# Nanobody design against ribosome-binding factor A

The target was ribosome-binding factor A from Clostridia, a bacterial protein that helps the small ribosomal subunit mature. The site combined a patch of helix, strand and loop with a stretch near the C-terminus rich in isoleucines, aromatic rings and acidic residues. Nothing here was measured in an experiment: all structures and outcomes are computed predictions.

Target sequence: MKEKREKRLEKEFRKNIYELLTSKIKNPYITEMFAITAVTVTSDLETADVYVSVFSGSEEAKQRTFEAIASSAGEVRTLLSREMRIRTVPKLNFKKDESFAYGAKIDKIIDGFTYGEHNDDN

Starting nanobody (VHH): EVQVVESGGGLVQPGGSLRLSCAASGFTFNSLILAMAWYRQAPGNQHERVAIIYLDGRTNYPDSVKGRFTISRDNAKNTGYLQMNSLKSEDTAVYYCARLTLDPRDPDFYLYWGQGTQVTVSS

Predicted complex (target, then binder):
Amino acid sequence: MKEKREKRLEKEFRKNIYELLTSKIKNPYITEMFAITAVTVTSDLETADVYVSVFSGSEEAKQRTFEAIASSAGEVRTLLSREMRIRTVPKLNFKKDESFAYGAKIDKIIDGFTYGEHNDDN
Amino acid sequence: EVQVVESGGGLVQPGGSLRLSCAASGFTFNSLILAMAWYRQAPGNQHERVAIIYLDGRTNYPDSVKGRFTISRDNAKNTGYLQMNSLKSEDTAVYYCARLTLDPRDPDFYLYWGQGTQVTVSS
């Protein structure tokens, strides 16, 4: 079971990695919208799995964007060390997160929606 | 806070046209709009989706409105539209704009809609 501090670190990695990829990384092949959906750090803190969902109507553009993100791992790692003021950042392994797959998930969520039965904020 | 406001409803005669607008505000600048849909609900009925536009621009319509309604969006203005032509009395309903979004910094699905705009088709 991970400590409370480790869970918070993973959340901070997720947020900072997203910000670095969108504001600091200058890679013209990152063309499609994406999200960092999760970060899991191994128990030895040597590696981090970084899960990415890319959103596009073009499978080619999705793959190109993912590859460009993944190829930025070294630069992101260096910037992450500086941004978070930590000496040792785990090696970043970018992985696809297909749970946010375009179309089918969207249709399921929208088709399950019922106005008037919802108790959450709008 | 995110707000969705529908506008453009009103009273029209059968065969008339209306253009509904869906304006949204209060999003963080990085929110991703995955889909936008128009629903309608008449008294005593379940809500009905009458149009959807996806992130890639594809659209879908039920047979009841196909050919008469057109959904569109202006991403620069964060505004969506429903053009309704050849209106019939059975189109009378409150129309709601629903937006399915993802916040890429804290990713989860969020569905937003407003209070709706009344469309009444009557002679």

Residues are numbered sequentially along each chain, not by an antibody scheme, and all substitutions are in the binder.

In the starting model, binder L32 in CDR1 lay against target M33 and F55. In CDR2, binder L55 also met target F55, while binder Y54 rested on target I106 and D107. From CDR3, P104 and R105 touched target Y18, F109 touched target I109, and L111 touched target F113. The framework took part too: Y39 hydrogen-bonded to the backbone of target I110, R49 formed a salt bridge with target D111, and Y96 and W113 met target Y115. Each round was built on and compared with the reference, the best design up to that point.

Round 1. P104L and F109D changed two CDR3 residues, which had touched target Y18 and I109 respectively. The variant came out about level in the prediction, and the starting design remained the reference. Binder L104 reached target M33, A35 and F55 as well as Y18, while D109 had no lasting contact. Binder R105 and D106 gained salt bridges to target E19 and K15. Gains around the leucine may have offset the loss of the phenylalanine's packing.

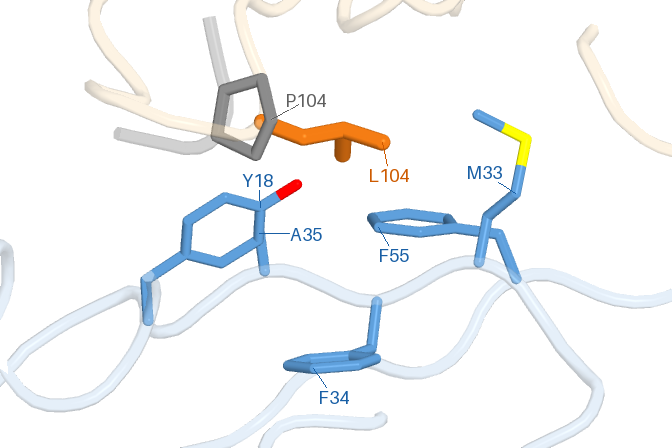
P104L beside target Y18, M33, A35 and F55, with the old side chain in gray, the new one in orange and target residues in blue. These views use one predicted model apiece and draw its polar contacts as dashes; the discussion ignores those that don't recur across predictions.

Round 2. D106N neutralized a CDR3 aspartate with no regular partner, and F109G removed the ring that lay on target I109. The pair came out behind in the prediction and was dropped. No reliable pose emerged, so new contacts could not be read. Glycine offers no side chain for packing and may also have loosened the loop.

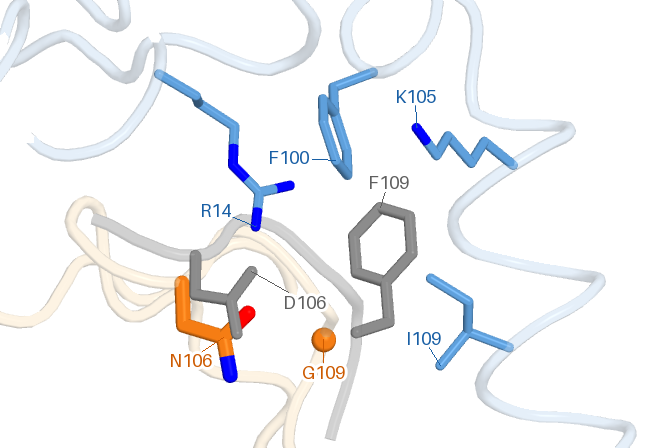
F109G and D106N, with target R14, F100, K105 and I109.

Round 3. R105Y and F109L replaced the CDR3 side chains resting on target Y18 and I109. The prediction put this variant behind the reference. Its placement on the target was uncertain. Keeping binder position 109 hydrophobic was not sufficient in this pairing, though the loss of the arginine could equally have been responsible.

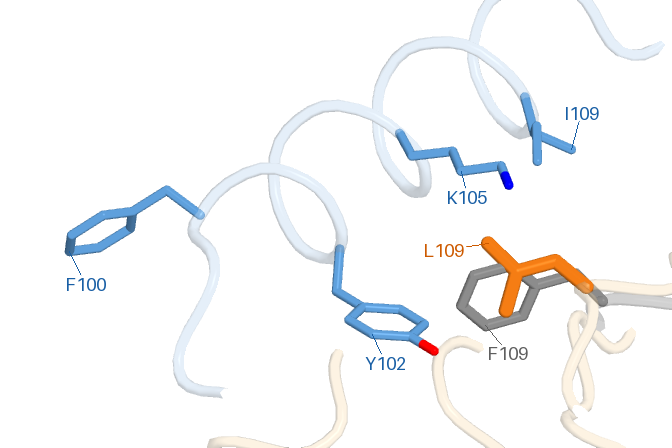
F109L near target F100, Y102, K105 and I109.

Round 4. L32V shortened the CDR1 residue on target M33 and F55, while F109D replaced the ring on target I109. This design fell behind in the prediction, without a well-defined pose. Since F109D had come out level alongside P104L, the leucine at binder position 104 may have supplied compensation that V32 could not.

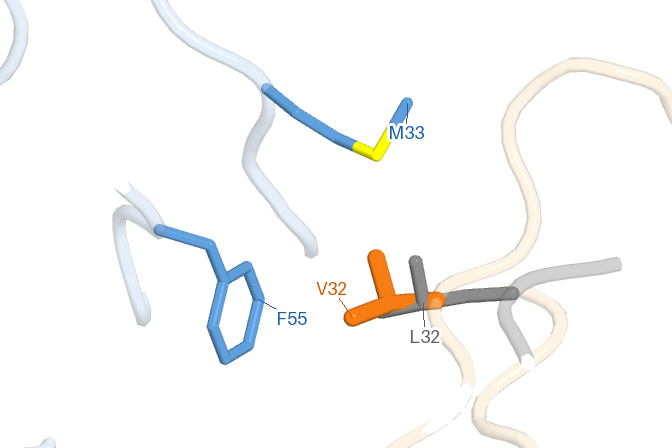
L32V beside target M33 and F55.

Round 5. P104K and P107L removed two CDR3 prolines, the first against target Y18 and the second only grazing target R14. The reference stayed ahead in the prediction. The variant could not be placed dependably. Lysine may have been a poor match for the largely nonpolar patch beside target Y18, and losing both prolines may have made the loop more mobile.

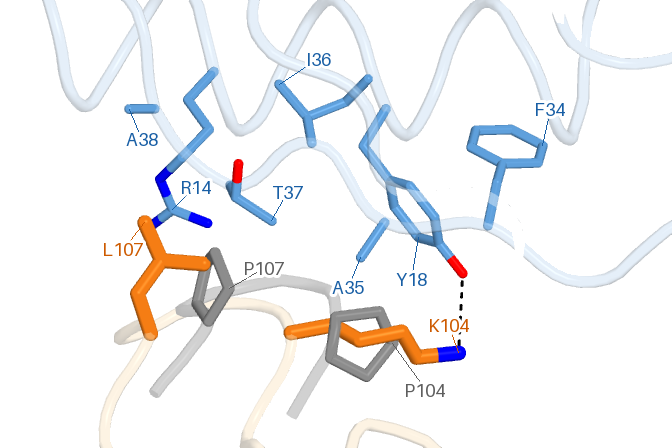
P104K and P107L, with target R14, Y18 and F34 through A38.

Round 6. In CDR2, Y54F removed the hydroxyl from a residue that lay on target I106 and hydrogen-bonded to D107, and L55W enlarged the residue on target F55. Together they came out behind in the prediction. With no trustworthy pose, the cause remained open: phenylalanine cannot make a side-chain hydrogen bond to aspartate, and tryptophan may have been too bulky.

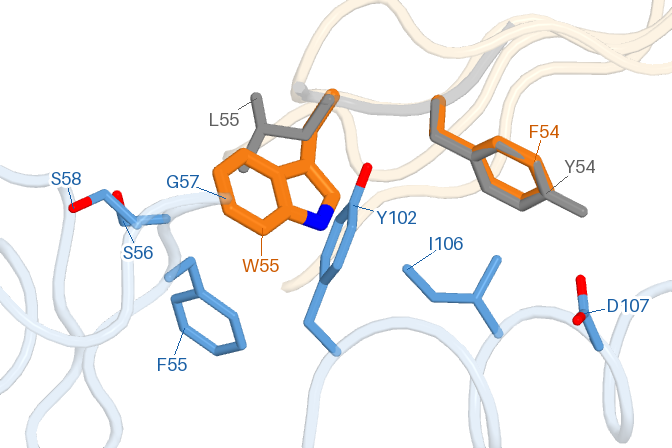
Y54F and L55W laid onto the reference pose, near target F55, S56, I106 and D107.

Round 7. L102F enlarged a CDR3 residue that brushed target A35, and F109R put a positive charge in place of the ring on target I109. The result landed far behind in the prediction, again lacking a credible pose. Arginine may have been repelled by nearby target K105, or the new ring may have crowded the interface.

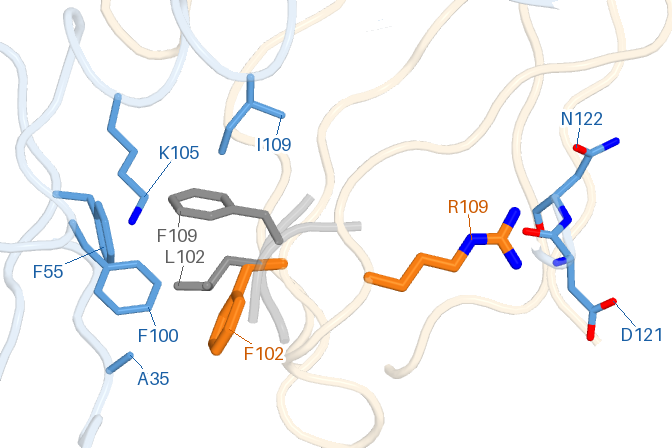
F109R and L102F laid onto the reference pose, with target A35, F55, F100, K105 and I109.

Round 8. P104L replaced the proline on target Y18, and D106L replaced the CDR3 aspartate that had no consistent contact. The variant came out ahead in the prediction and became the reference. In a shifted pose, binder L104 again spanned target Y18, M33, A35 and F55, and the backbone of L106 hydrogen-bonded to target R14. Binder R49 gained packing against target D107, and W113 exchanged target F113 for T114. The same leucine contacts had appeared in round 1, suggesting a good fit to this nonpolar patch, although neither substitution was tested alone.

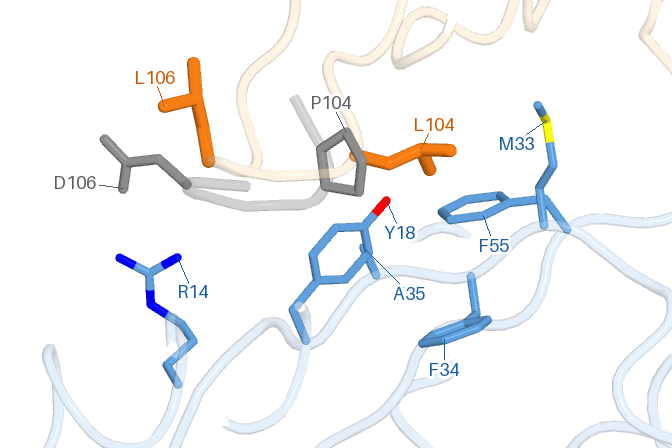
P104L and D106L, with target R14, Y18, M33, A35 and F55.

Round 9. L55K altered the CDR2 leucine on target F55, and L111H altered the CDR3 leucine that by then touched target I110 and F113. In the prediction, the pair finished behind. The pose moved, and neither new side chain held a contact. Binder L34 also lost target F55, R49 its packing on target D107, and W113 its contact with target T114. Both sites probably suited nonpolar side chains, since polar groups are costly to bury without a partner.

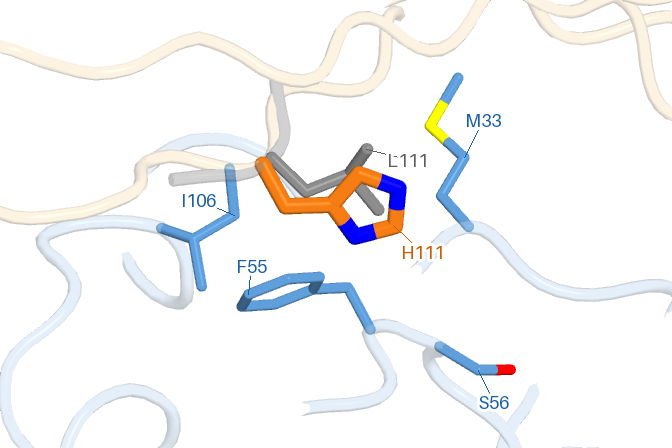
L111H with the reference binder laid onto the new pose, showing target M33, F55, S56 and I106.

Round 10. L32V and L111I introduced beta-branched residues, the first where leucine had met target M33 and F55, the second where it had met target I110 and F113. The prediction placed this design ahead, and both substitutions were carried forward. Each kept its predecessor's partners. Binder I111 also lay against target H118, with a hydrogen bond between their backbones, and Y96 regained target Y115. Isoleucine favors an extended backbone, which may have helped it lie along the target's tail, though the H118 contact did not persist in later models. L32V had been in a losing pair in round 4, so its own contribution was unclear.

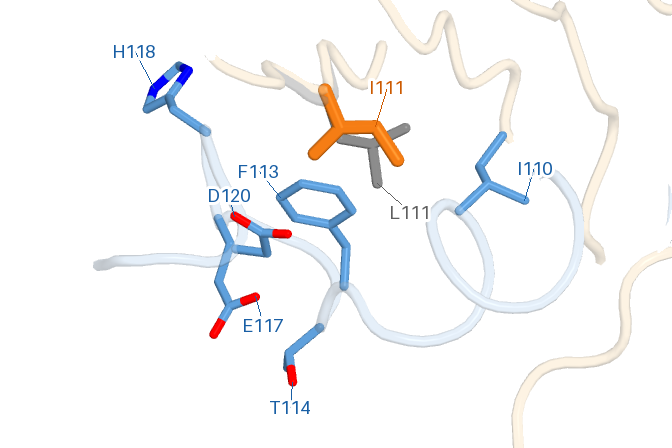
L111I among target I110, F113, T114, E117 and H118.

Round 11. S31L changed a CDR1 serine at the fringe of target M33, and F109E replaced a ring then touching target F100 and I109. This variant moved ahead in the prediction and took over as the reference. Binder L31 still only skimmed target M33. Binder E109 kept target I109 but not F100, which binder L34 picked up. Glutamate is one carbon longer than aspartate and may have retained packing while leaving its charge exposed, but the contacts did not clearly explain the gain.

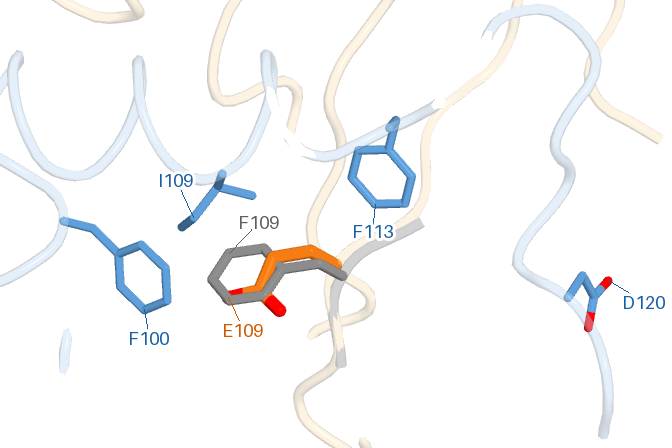
F109E with target F100, I109, F113 and D120.

Round 12. V32N put an amide in place of the valine on target M33 and F55, and I111L restored leucine at the position on target I110 and F113. The design came out far behind in the prediction. Binder N32 kept only target M33, whereas L111 kept both partners. Elsewhere, binder L34 lost target I106, R49 lost its packing on target D107, and L100 traded target F113 for I106. A polar group beside the target's F55 ring was a plausible cause, though the change at binder 111 may have added to it.

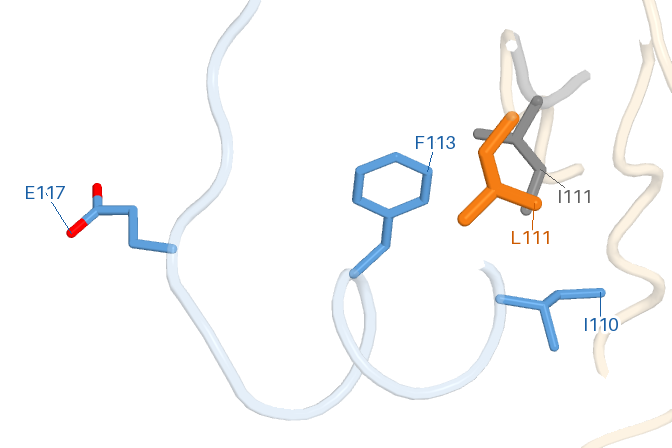
I111L beside target I110, F113 and E117.

Round 13. L55I moved the branch point of the CDR2 side chain on target F55, and E109M removed the charge from the residue on target I109. These substitutions left the variant behind in the prediction. Both residues kept their partners, and binder P107 lost target A35. So small a change in contacts did little to explain the result.

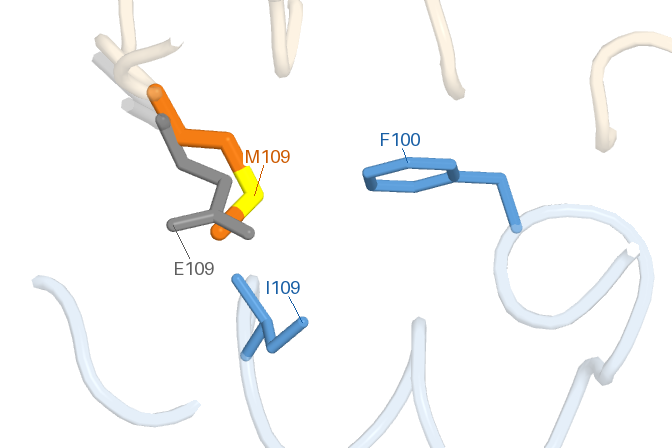
E109M with target F100 and I109.

Round 14. L104I reshaped the residue spanning target Y18, M33, A35 and F55. R105D reversed the charge of its neighbor, which lay on target Y18 and made a backbone hydrogen bond to target R14. The prediction put the pair far behind. Binder I104 held no stable contact, and D105 only grazed target R14. Binder L34 lost target F55, Y39 its hydrogen bond to target D111, and R49 its packing on target D107. Either branching close to the backbone or the charge reversal may have dislodged this part of CDR3 and disturbed the wider interface.

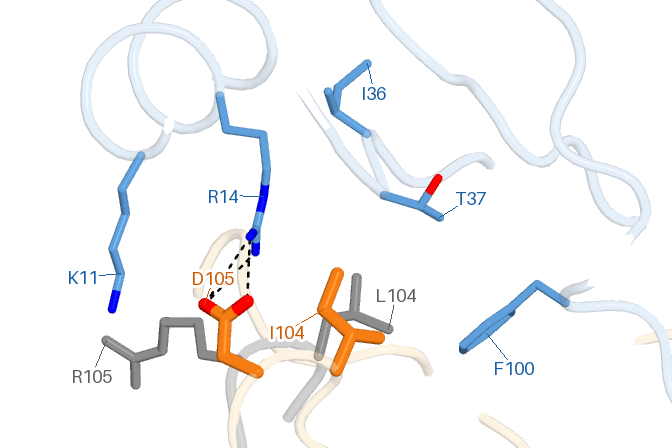
L104I and R105D with the reference binder laid onto the new pose, showing target K11, R14, I36, T37 and F100.

Round 15. E109V replaced the glutamate on target I109, and I111L replaced the isoleucine on target I110 and F113. The variant ended behind the reference in the prediction. Binder V109 touched target F113 instead of I109, while L111 kept the same partners. Together with rounds 10 and 12, this suggested a preference for isoleucine at binder 111, although a second substitution was present each time.

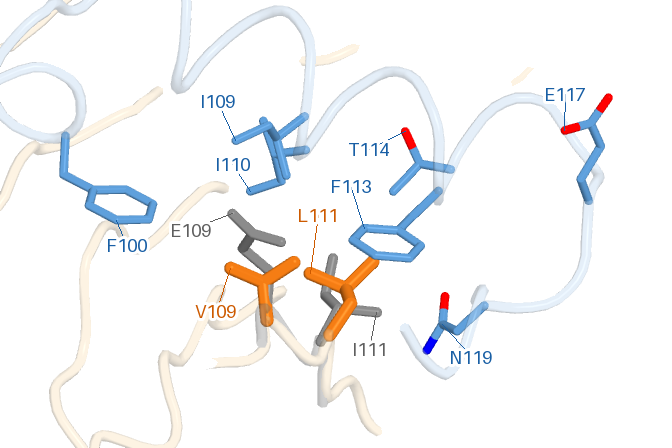
I111L and E109V, with target F100, I109, I110 and F113.

Round 16. F29I changed a CDR1 residue in marginal contact with target M33, and L104W enlarged the leucine on target Y18, M33, A35 and F55. This combination came out far behind in the prediction and gave no dependable pose. Tryptophan may have been too large for the space that leucine occupied. Alternatively, losing binder F29 may have unsettled CDR1, since a phenylalanine there commonly supports the loop.

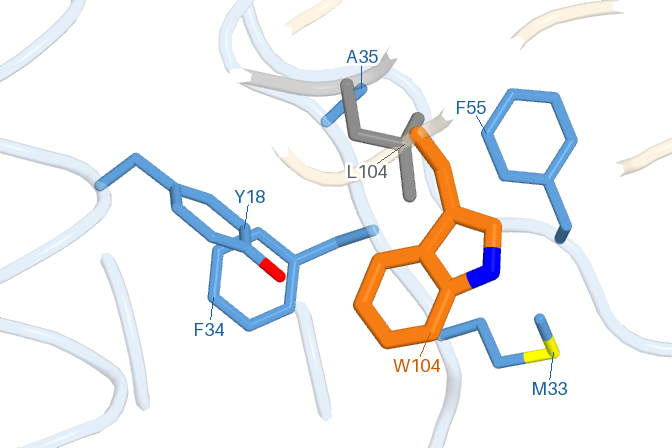
L104W beside target Y18, M33, A35 and F55.

The best design was the one from round 11, carrying S31L, L32V, P104L, D106L, F109E and L111I. It came out far ahead of the start in the prediction, and its interface was modelled with confidence.

Final sequence: EVQVVESGGGLVQPGGSLRLSCAASGFTFNLVILAMAWYRQAPGNQHERVAIIYLDGRTNYPDSVKGRFTISRDNAKNTGYLQMNSLKSEDTAVYYCARLTLDLRLPDEYIYWGQGTQVTVSS

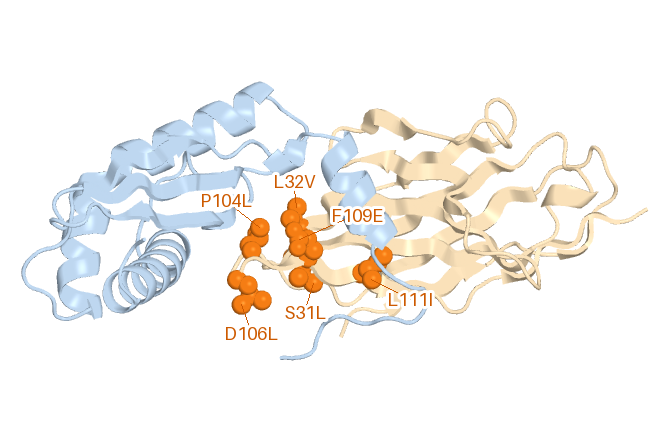
The whole final complex, with the target in pale blue, the binder in pale orange and side chains that differ from the start as orange spheres.

Because substitutions always came in pairs, preferences at single positions remain inferences. Around target Y18, M33, A35 and F55, the predictions favored aliphatic side chains of moderate size: binder L104 across the patch, V32 on target M33 and F55, and L34, L55 and L102 around that same phenylalanine. Beside them, binder R105 lay on target Y18, and the backbones of R105 and L106 engaged target R14.

Along the C-terminal stretch, the predictions favored isoleucine at binder 111 against target I110 and F113, supported by binder L100, and glutamate at binder 109 against target I109. The best design also kept binder Y39, R49 and Y54 as polar partners for target D107 and D111, and binder Y96 and W113 as aromatic partners for target Y115.

The predictions disfavored designs with polar residues at binder 32, 55 or 111, larger rings at 55, 102 or 104, isoleucine at 55 or 104, lysine at 104, or replacements for Y54 or R105. Designs that swapped binder E109 for a hydrophobic residue also fell behind, so side-chain shape and placement appeared to matter more than hydrophobicity alone.